A binder for this site has to cover a patch of hydrophobic and aromatic side chains while accommodating the charged groups and backbone atoms around it. The target is a DUF2493 domain-containing protein from a Nitrospiraceae bacterium, and the starting design is a helical minibinder of 70 residues.

Target sequence: MMWYLVSGSRDFPDESLVRETIRRVVQSTDTLLHGGARGVDTWCAEEAKQCGATVLHRPARWETYGRSAGMQRNTDMLKEVVEQADPYHVFLFWDGQSRGTAHMLLMVRKRKLPHTLILPE

Starting binder: NKKKKIKKLVKEYKKEVKEKGKKVDPEVEKFLLNAGSAEEFQKVMEKFSPEERILIVIYYIKIIRVVLSN

Modelled complex:
């Protein structure tokens, strides 16, 4: 009964690290929330599904928000997990460059929310 | 009973750390045994490499799950 919010760089270099991390924490009773981007989001969603967990997909609304759609989706997902889940954890798999993951990191740090930042080795 | 489960998880964490050729940090051991707060977790994580952080978070989540179980 844990919720996970995952965010990560589309070009994060270490797929096996992401998959192993998720596989080791997710249980069938858990929920994983993701934005549907390629890379980290897709890998986490696939692993969570194989664990039998509930997987929730929140795509960006590009037609409504244009270039800010990714940031708006991130804000909405964070609001959803904070309001709906107890307990939850935010996983951030960041290449040190991507703006979407940096935005999520800024928000969780400002609010001191439970999270783990993972960089490639 | 929960204390026994938490002690078992910490023992498993320590075994995995030693298998990687590393020393168990007493601050991490104490934090896990006490099922520390999310704020404490962030502070503990600051001094560790990405690989070390992953192992710590895996066991922290397992322990939080025990704390919240019936």
């Amino acid at each position: 009964m844990m919720w996970y919010l995952v965010s990560g760089s589309r070009d994060f270099p270490d797929e096996s690290l992401v998959r192993e991390t998720i596989r080791r924490v997710v249980q069938s009773t858990d929920t994983l929330l993701h934005g549907g981007a390629r890379g980290v989001d897709t890998w986490c969603a696939e692993e969570a599904k194989q664990c039998g967990a509930t997987v929730l997909h929140r795509p960006a609304r590009w037609e409504t928000y244009g270039r800010s759609a990714g940031m708006q989706r991130n804000t909405d997902m964070l609001k959803e997990v904070v309001e709906q889940a107890d307990p939850y954890h935010v996983f951030l798999f960041w290449d040190g460059q991507s703006r979407g993951t940096a935005h999520m990191l800024l928000m969780v740090r400002k609010r001191k929310l439970p999270h783990t930042l993972i960089l490639p080795e | 009973n929960k204390k026994k489960k938490i002690k078992k998880l910490v023992k498993e964490y320590k075994k995995e750390v030693k298998e990687k050729g590393k020393k168990v940090d007493p601050e991490v051991e104490k934090f896990l045994l006490n099922a520390g707060s999310a704020e404490e977790f962030q502070k503990v994580m600051e001094k560790f490499s990405p690989e070390e952080r992953i192992l710590i978070v895996i066991y922290y989540i397992k322990i939080i799950r025990v704390v919240l179980s019936n």

The structures and binding effects described here are model predictions, and experiments might tell a different story.

The binder's fourth helix lies across the target's strands and an adjoining helix, with the third helix alongside. Mutations always refer to the binder. Each design is made from, and compared with, the baseline: the best design so far, initially the starting sequence.

## Design 1

V57→Y with R65→Q ranks far worse, and no reliable binding pose emerges. In the baseline, V57 packs against target H89, F91 and T116, while R65 forms a salt bridge with target D30 and hydrogen bonds to Y4, Q27 and the V25 backbone. Tyrosine may be too bulky and glutamine lacks the charge, but their effects cannot be separated.

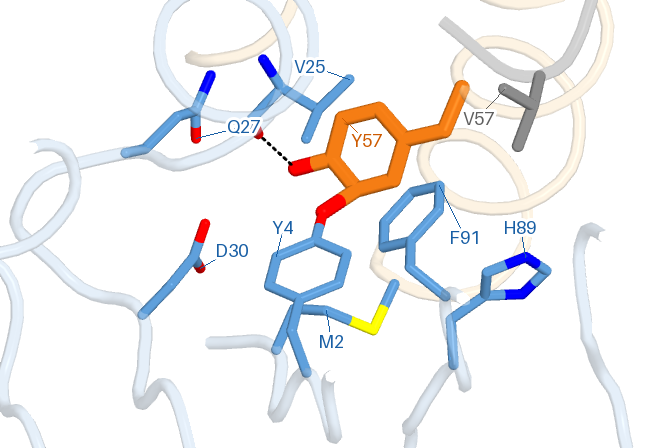
V57→Y near target Y4, H89 and F91, with the old side chain in gray, the new one in orange and target residues in blue. Only one of the repeated predictions is pictured each time, with dashes for its possible hydrogen bonds; a bond that most other predictions lack is treated as absent in the text.

## Design 2

I58→L with Y59→Q is expected to reduce affinity sharply, leaving the binder's placement uncertain. I58 normally rests on target R24 and V25, whereas Y59 only grazes R24. Leucine's different branching could spoil the fit, though either mutation may be responsible.

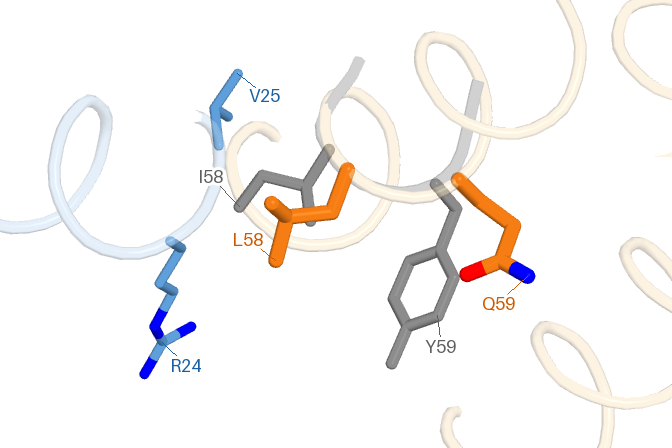
I58→L and Y59→Q with target R24 and V25.

## Design 3

E51→S ranks better. The glutamate sits close to target E121, negative charge against negative charge. Serine removes that likely repulsion and hydrogen bonds to E121 through both side chain and backbone, while binder I54 gains packing on target T21. This design becomes the baseline.

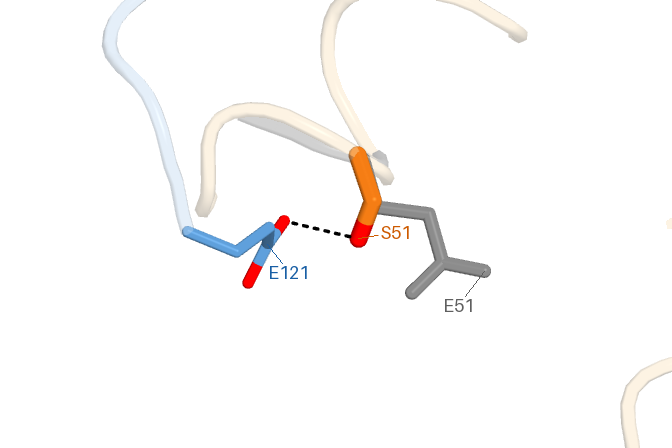
E51→S beside target E121.

## Design 4

M45→Q with E46→A is predicted to be harmful. In the third helix, M45 brushes target T116 and its replacement brushes H115; position 46 has no steady contact either way. The recently gained contacts of binder S51 and I54 disappear, suggesting a small shift that cannot be assigned to one mutation.

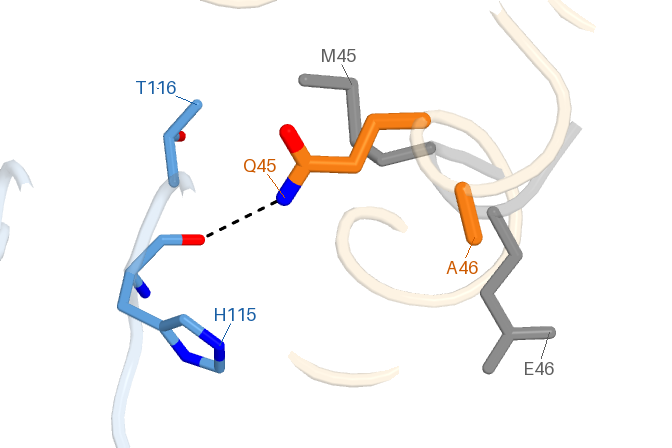
M45→Q and E46→A with target H115 and T116.

## Design 5

S49→E ranks about level with the baseline, which stays. This loop position loses its faint contact with target E121. Binder S51 also loses its hydrogen bonds to E121, and binder A38 its packing on target P114, so these contacts appear dispensable.

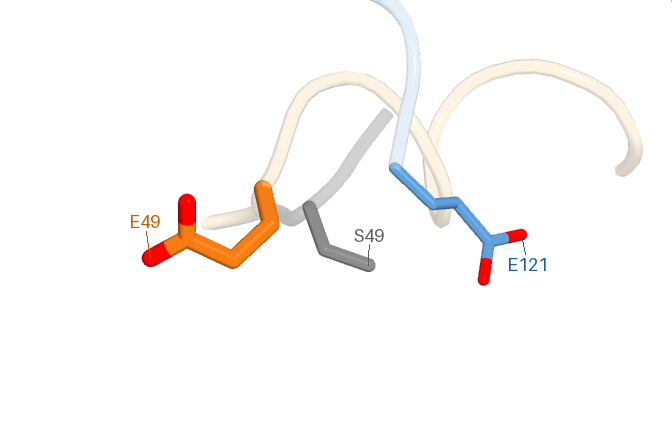
S49→E near target E121.

## Design 6

I61→Y ranks far worse. Isoleucine here sits in the middle of the patch, against target M2, Y4, V25, H89 and F91. The tyrosine version yields no dependable pose, probably because a large ring with a polar tip cannot fit this enclosed space.

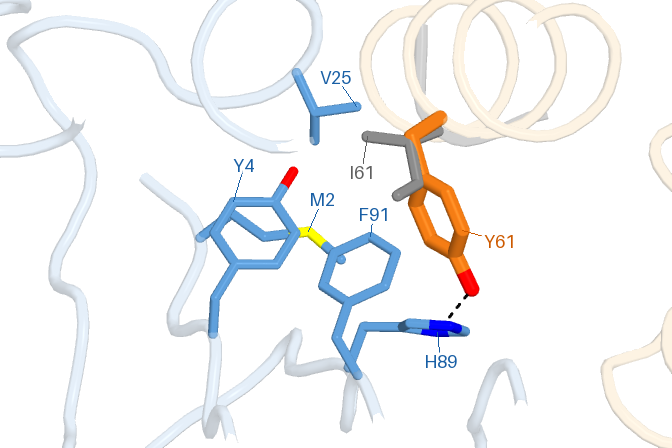
I61→Y among target M2, Y4, V25, H89 and F91.

## Design 7

V44→I with F48→H is expected to enhance affinity. Neither position, in the third helix and the following loop, touches the target steadily before or after. Binder M45 now packs on target T116, while A38 leaves target P114. The benefit may come indirectly from how the helix sits, and neither mutation can take sole credit. Both join S51 in the new baseline.

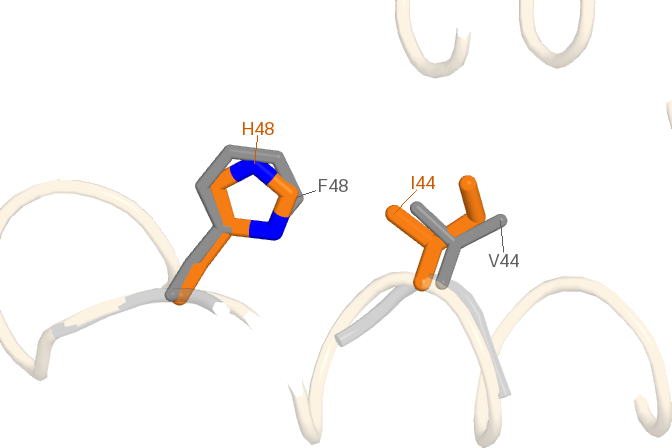
V44→I and F48→H, with no target residue close enough to be drawn.

## Design 8

Q42→L with R53→W is predicted to be very harmful. Q42 hydrogen bonds to the side chain and backbone of target H115, and R53 to the backbone of target L117. Leucine still packs on H115 and tryptophan lies against target I118 and L119, but those bonds are gone. Binder F41, M45 and P50 also change or lose contacts. Greasy surface seems a poor substitute for hydrogen bonds along this strand.

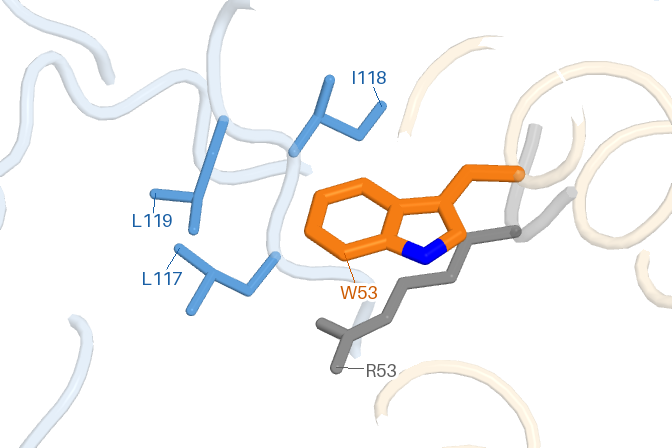
R53→W with target L117, I118 and L119.

## Design 9

Q42→R with I58→F ranks far below the baseline, with no trustworthy pose. Arginine may be too long to reproduce glutamine's bonds to target H115, and phenylalanine may crowd target R24 and V25. Either could account for the result.

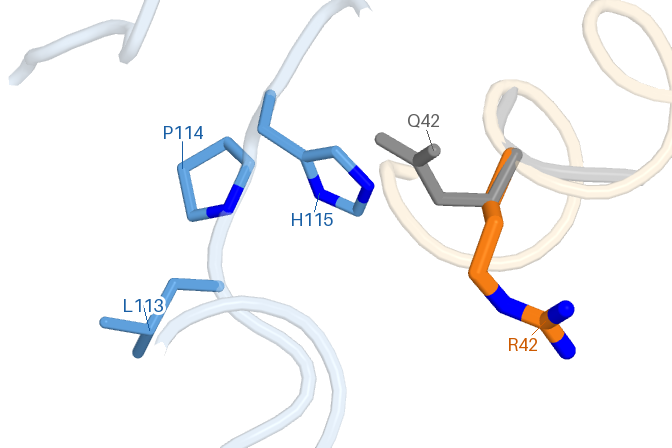
Q42→R, laid onto the earlier design's pose, with target L113, P114 and H115.

## Design 10

K62→M is predicted to be harmless but brings no gain, so it is not kept. Both side chains merely skim target R24, which suggests that the charge matters little here. Binder I64 picks up packing on target P87, and S51 drops a hydrogen bond to target E121.

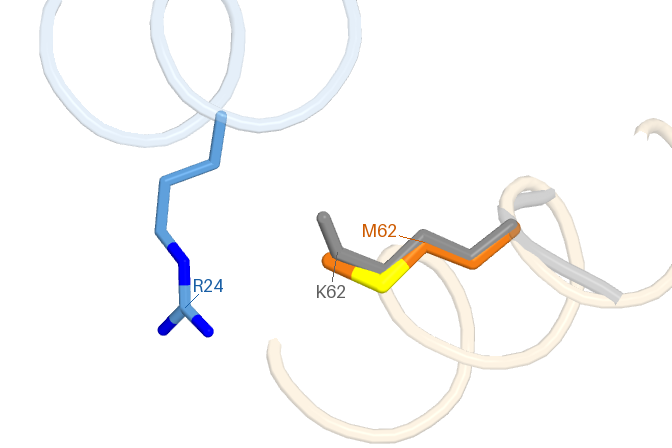
K62→M near target R24.

## Design 11

L68→R ranks worse. Near the end of the fourth helix, leucine packs on the ring of target P87. Arginine finds no lasting partner and the binder adopts a different pose, suggesting that this small hydrophobic contact helps hold it in place.

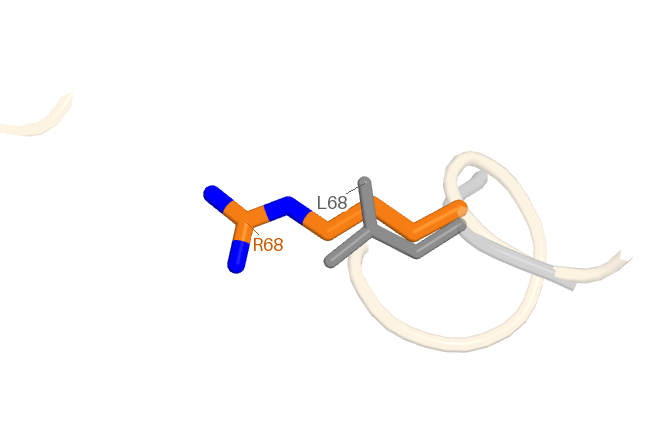
L68→R, with the old binder laid onto the new pose and no target residue close enough to be drawn.

## Design 12

L68→K is expected to reduce affinity. As with arginine, the contact with target P87 vanishes and the pose changes. A flexible chain with a charged tip apparently cannot replace leucine against proline.

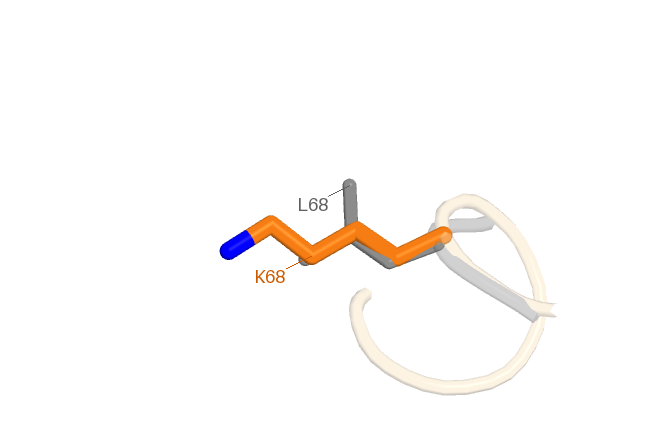
L68→K, with the old binder laid onto the new pose and no target residue near enough to show.

## Design 13

Q42→L with R65→Q ranks far worse and leaves the binding mode unresolved. The pair removes Q42's hydrogen bonding to target H115 and R65's charge beside target D30. Both mutations have appeared in poorly ranked pairs before, but neither has been tested alone.

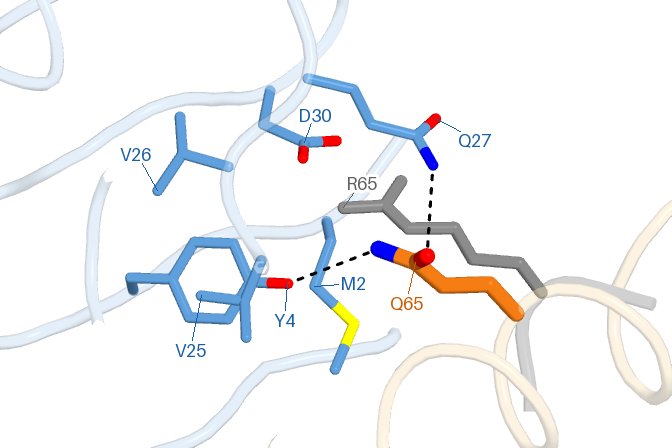
R65→Q with target Y4, V25, Q27 and D30.

## Design 14

For L55→F with L68→V, the prediction is a large loss of affinity. Position 55 stays at the fringe of target R24, while the shorter valine no longer holds target P87. Reach may therefore matter at position 68 as well as hydrophobicity, although the phenylalanine could contribute to the loss.

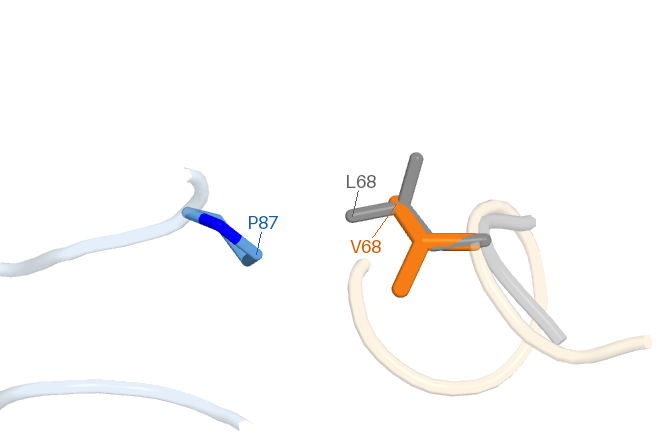
L68→V near target P87.

## Design 15

R53→K leaves the ranking essentially unchanged, and the baseline stands. Lysine preserves both the hydrogen bond to the target L117 backbone and the packing on I118, so another long, positive donor seems sufficient. Binder P50 loses its packing on target L119, and S51 a hydrogen bond to target E121, at no evident cost.

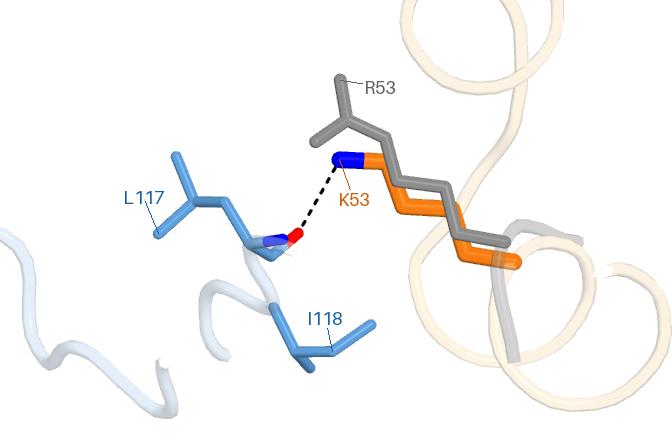
R53→K with target L117 and I118.

## Design 16

R53→W alone ranks far worse. Tryptophan packs on target L117, I118 and L119 but loses the backbone hydrogen bond that arginine and lysine share. Its bulk may also displace the third helix: binder Q42 loses its bond to the target H115 backbone, M45 leaves target T116, and F41 moves from target H89 to T116. This mutation could by itself explain design 8.

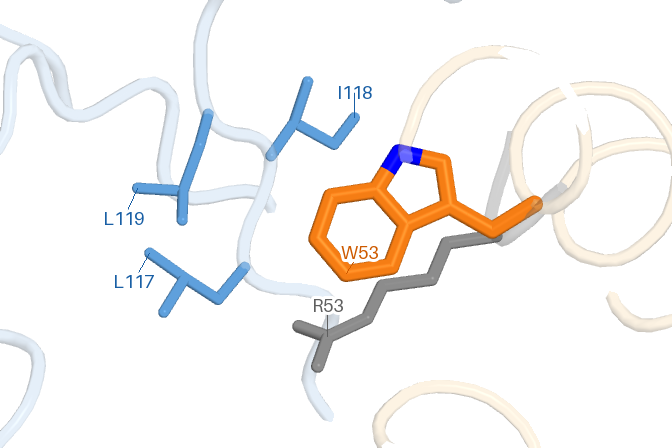
R53→W beside target L117, I118 and L119.

## Design 17

M45→I is predicted to be neutral and is not carried forward. Isoleucine packs on target T116 as methionine does, and binder A38 regains target P114. Either hydrophobic shape appears to serve.

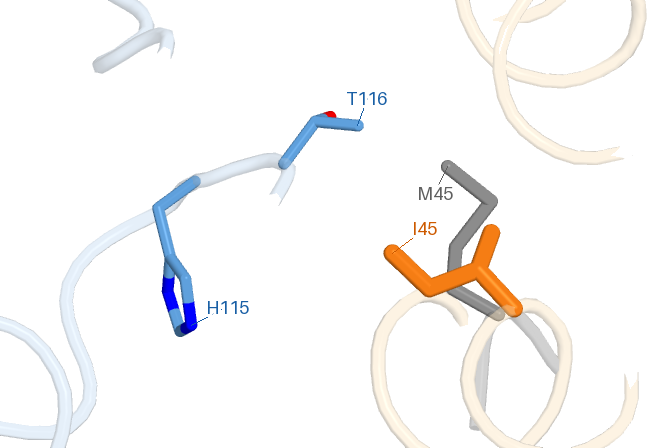
M45→I with target H115 and T116.

## Design 18

I61→Q is expected to reduce affinity greatly. Glutamine makes hydrogen bonds to target Y4 and H89 but gives up packing on M2, Y4 and F91, and binder V57 loses target H89. The new bonds probably cannot repay the cost of burying an amide and loosening the packing. Together with design 6, this points to a need for both the right size and nonpolar character.

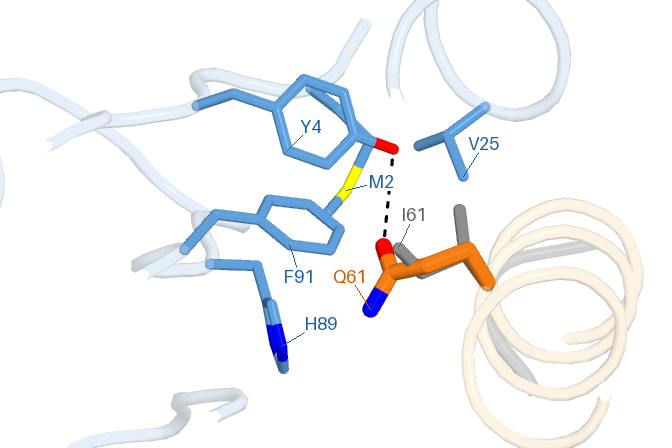
I61→Q among target M2, Y4, V25, H89 and F91.

## Design 19

Y59→T ranks much the same as the baseline and is not kept. The slight contact with target R24 disappears, and binder I64 gains packing on target P87. Since the ring seems dispensable, I58→L becomes the likelier cause in design 2, though glutamine at position 59 is untested alone.

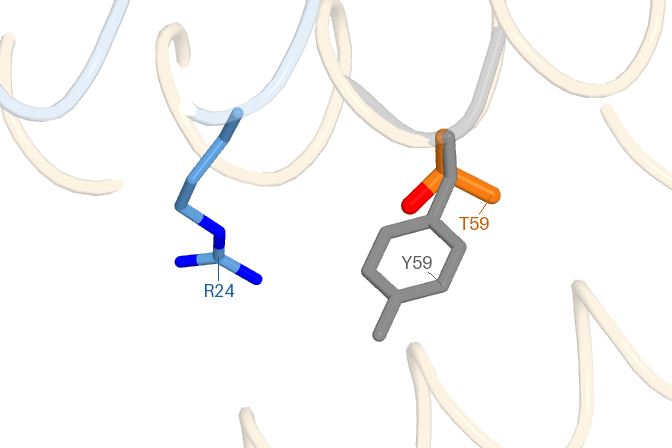
Y59→T near target R24.

## What this target wants

The best design overall is design 7, carrying V44→I, F48→H and E51→S. It ranks far better than the start, and its interface is predicted with confidence.

Final binder: NKKKKIKKLVKEYKKEVKEKGKKVDPEVEKFLLNAGSAEEFQKIMEKHSPSERILIVIYYIKIIRVVLSN

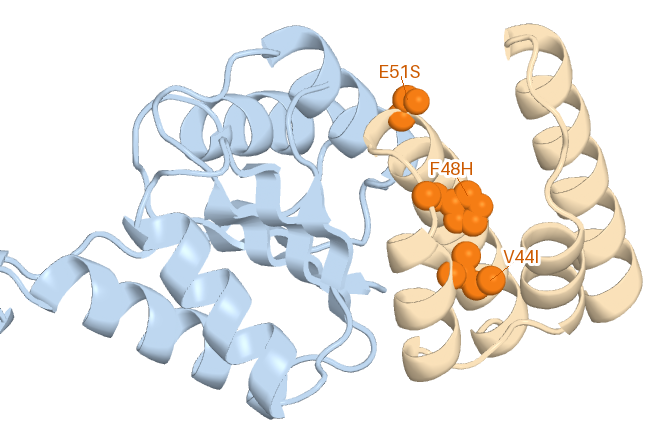
The final complex, with the target in pale blue, the binder in pale orange and the side chains that differ from the start as orange spheres.

The predictions favor compact aliphatic side chains along the binder's fourth helix: I54, V57, I58 and I61 cover the target patch around V25, H89, F91 and I118. The evidence is clearest at position 61, where both an aromatic and a polar replacement fare very poorly. Farther along, leucine at 68 is preferred against target P87, and positive charge there is unfavorable.

Around this core, the predictions favor well-placed polar partners. Position 53 takes arginine or lysine to bond with the target L117 backbone, while tryptophan is best avoided. Position 51 does better with serine than glutamate beside target E121, probably more through relief of repulsion than through any one hydrogen bond. Q42 at target H115 and R65 at target D30 look worth keeping, although they were only changed in pairs.

Binder positions 49, 59 and 62 tolerate the single substitutions tried, and 45 accepts methionine or isoleucine. I44 and H48 are favored together, despite making no steady contact with the target. Overall, the predictions favor preserving the snug core and the bonds to the target's backbone while removing close like charges at the rim.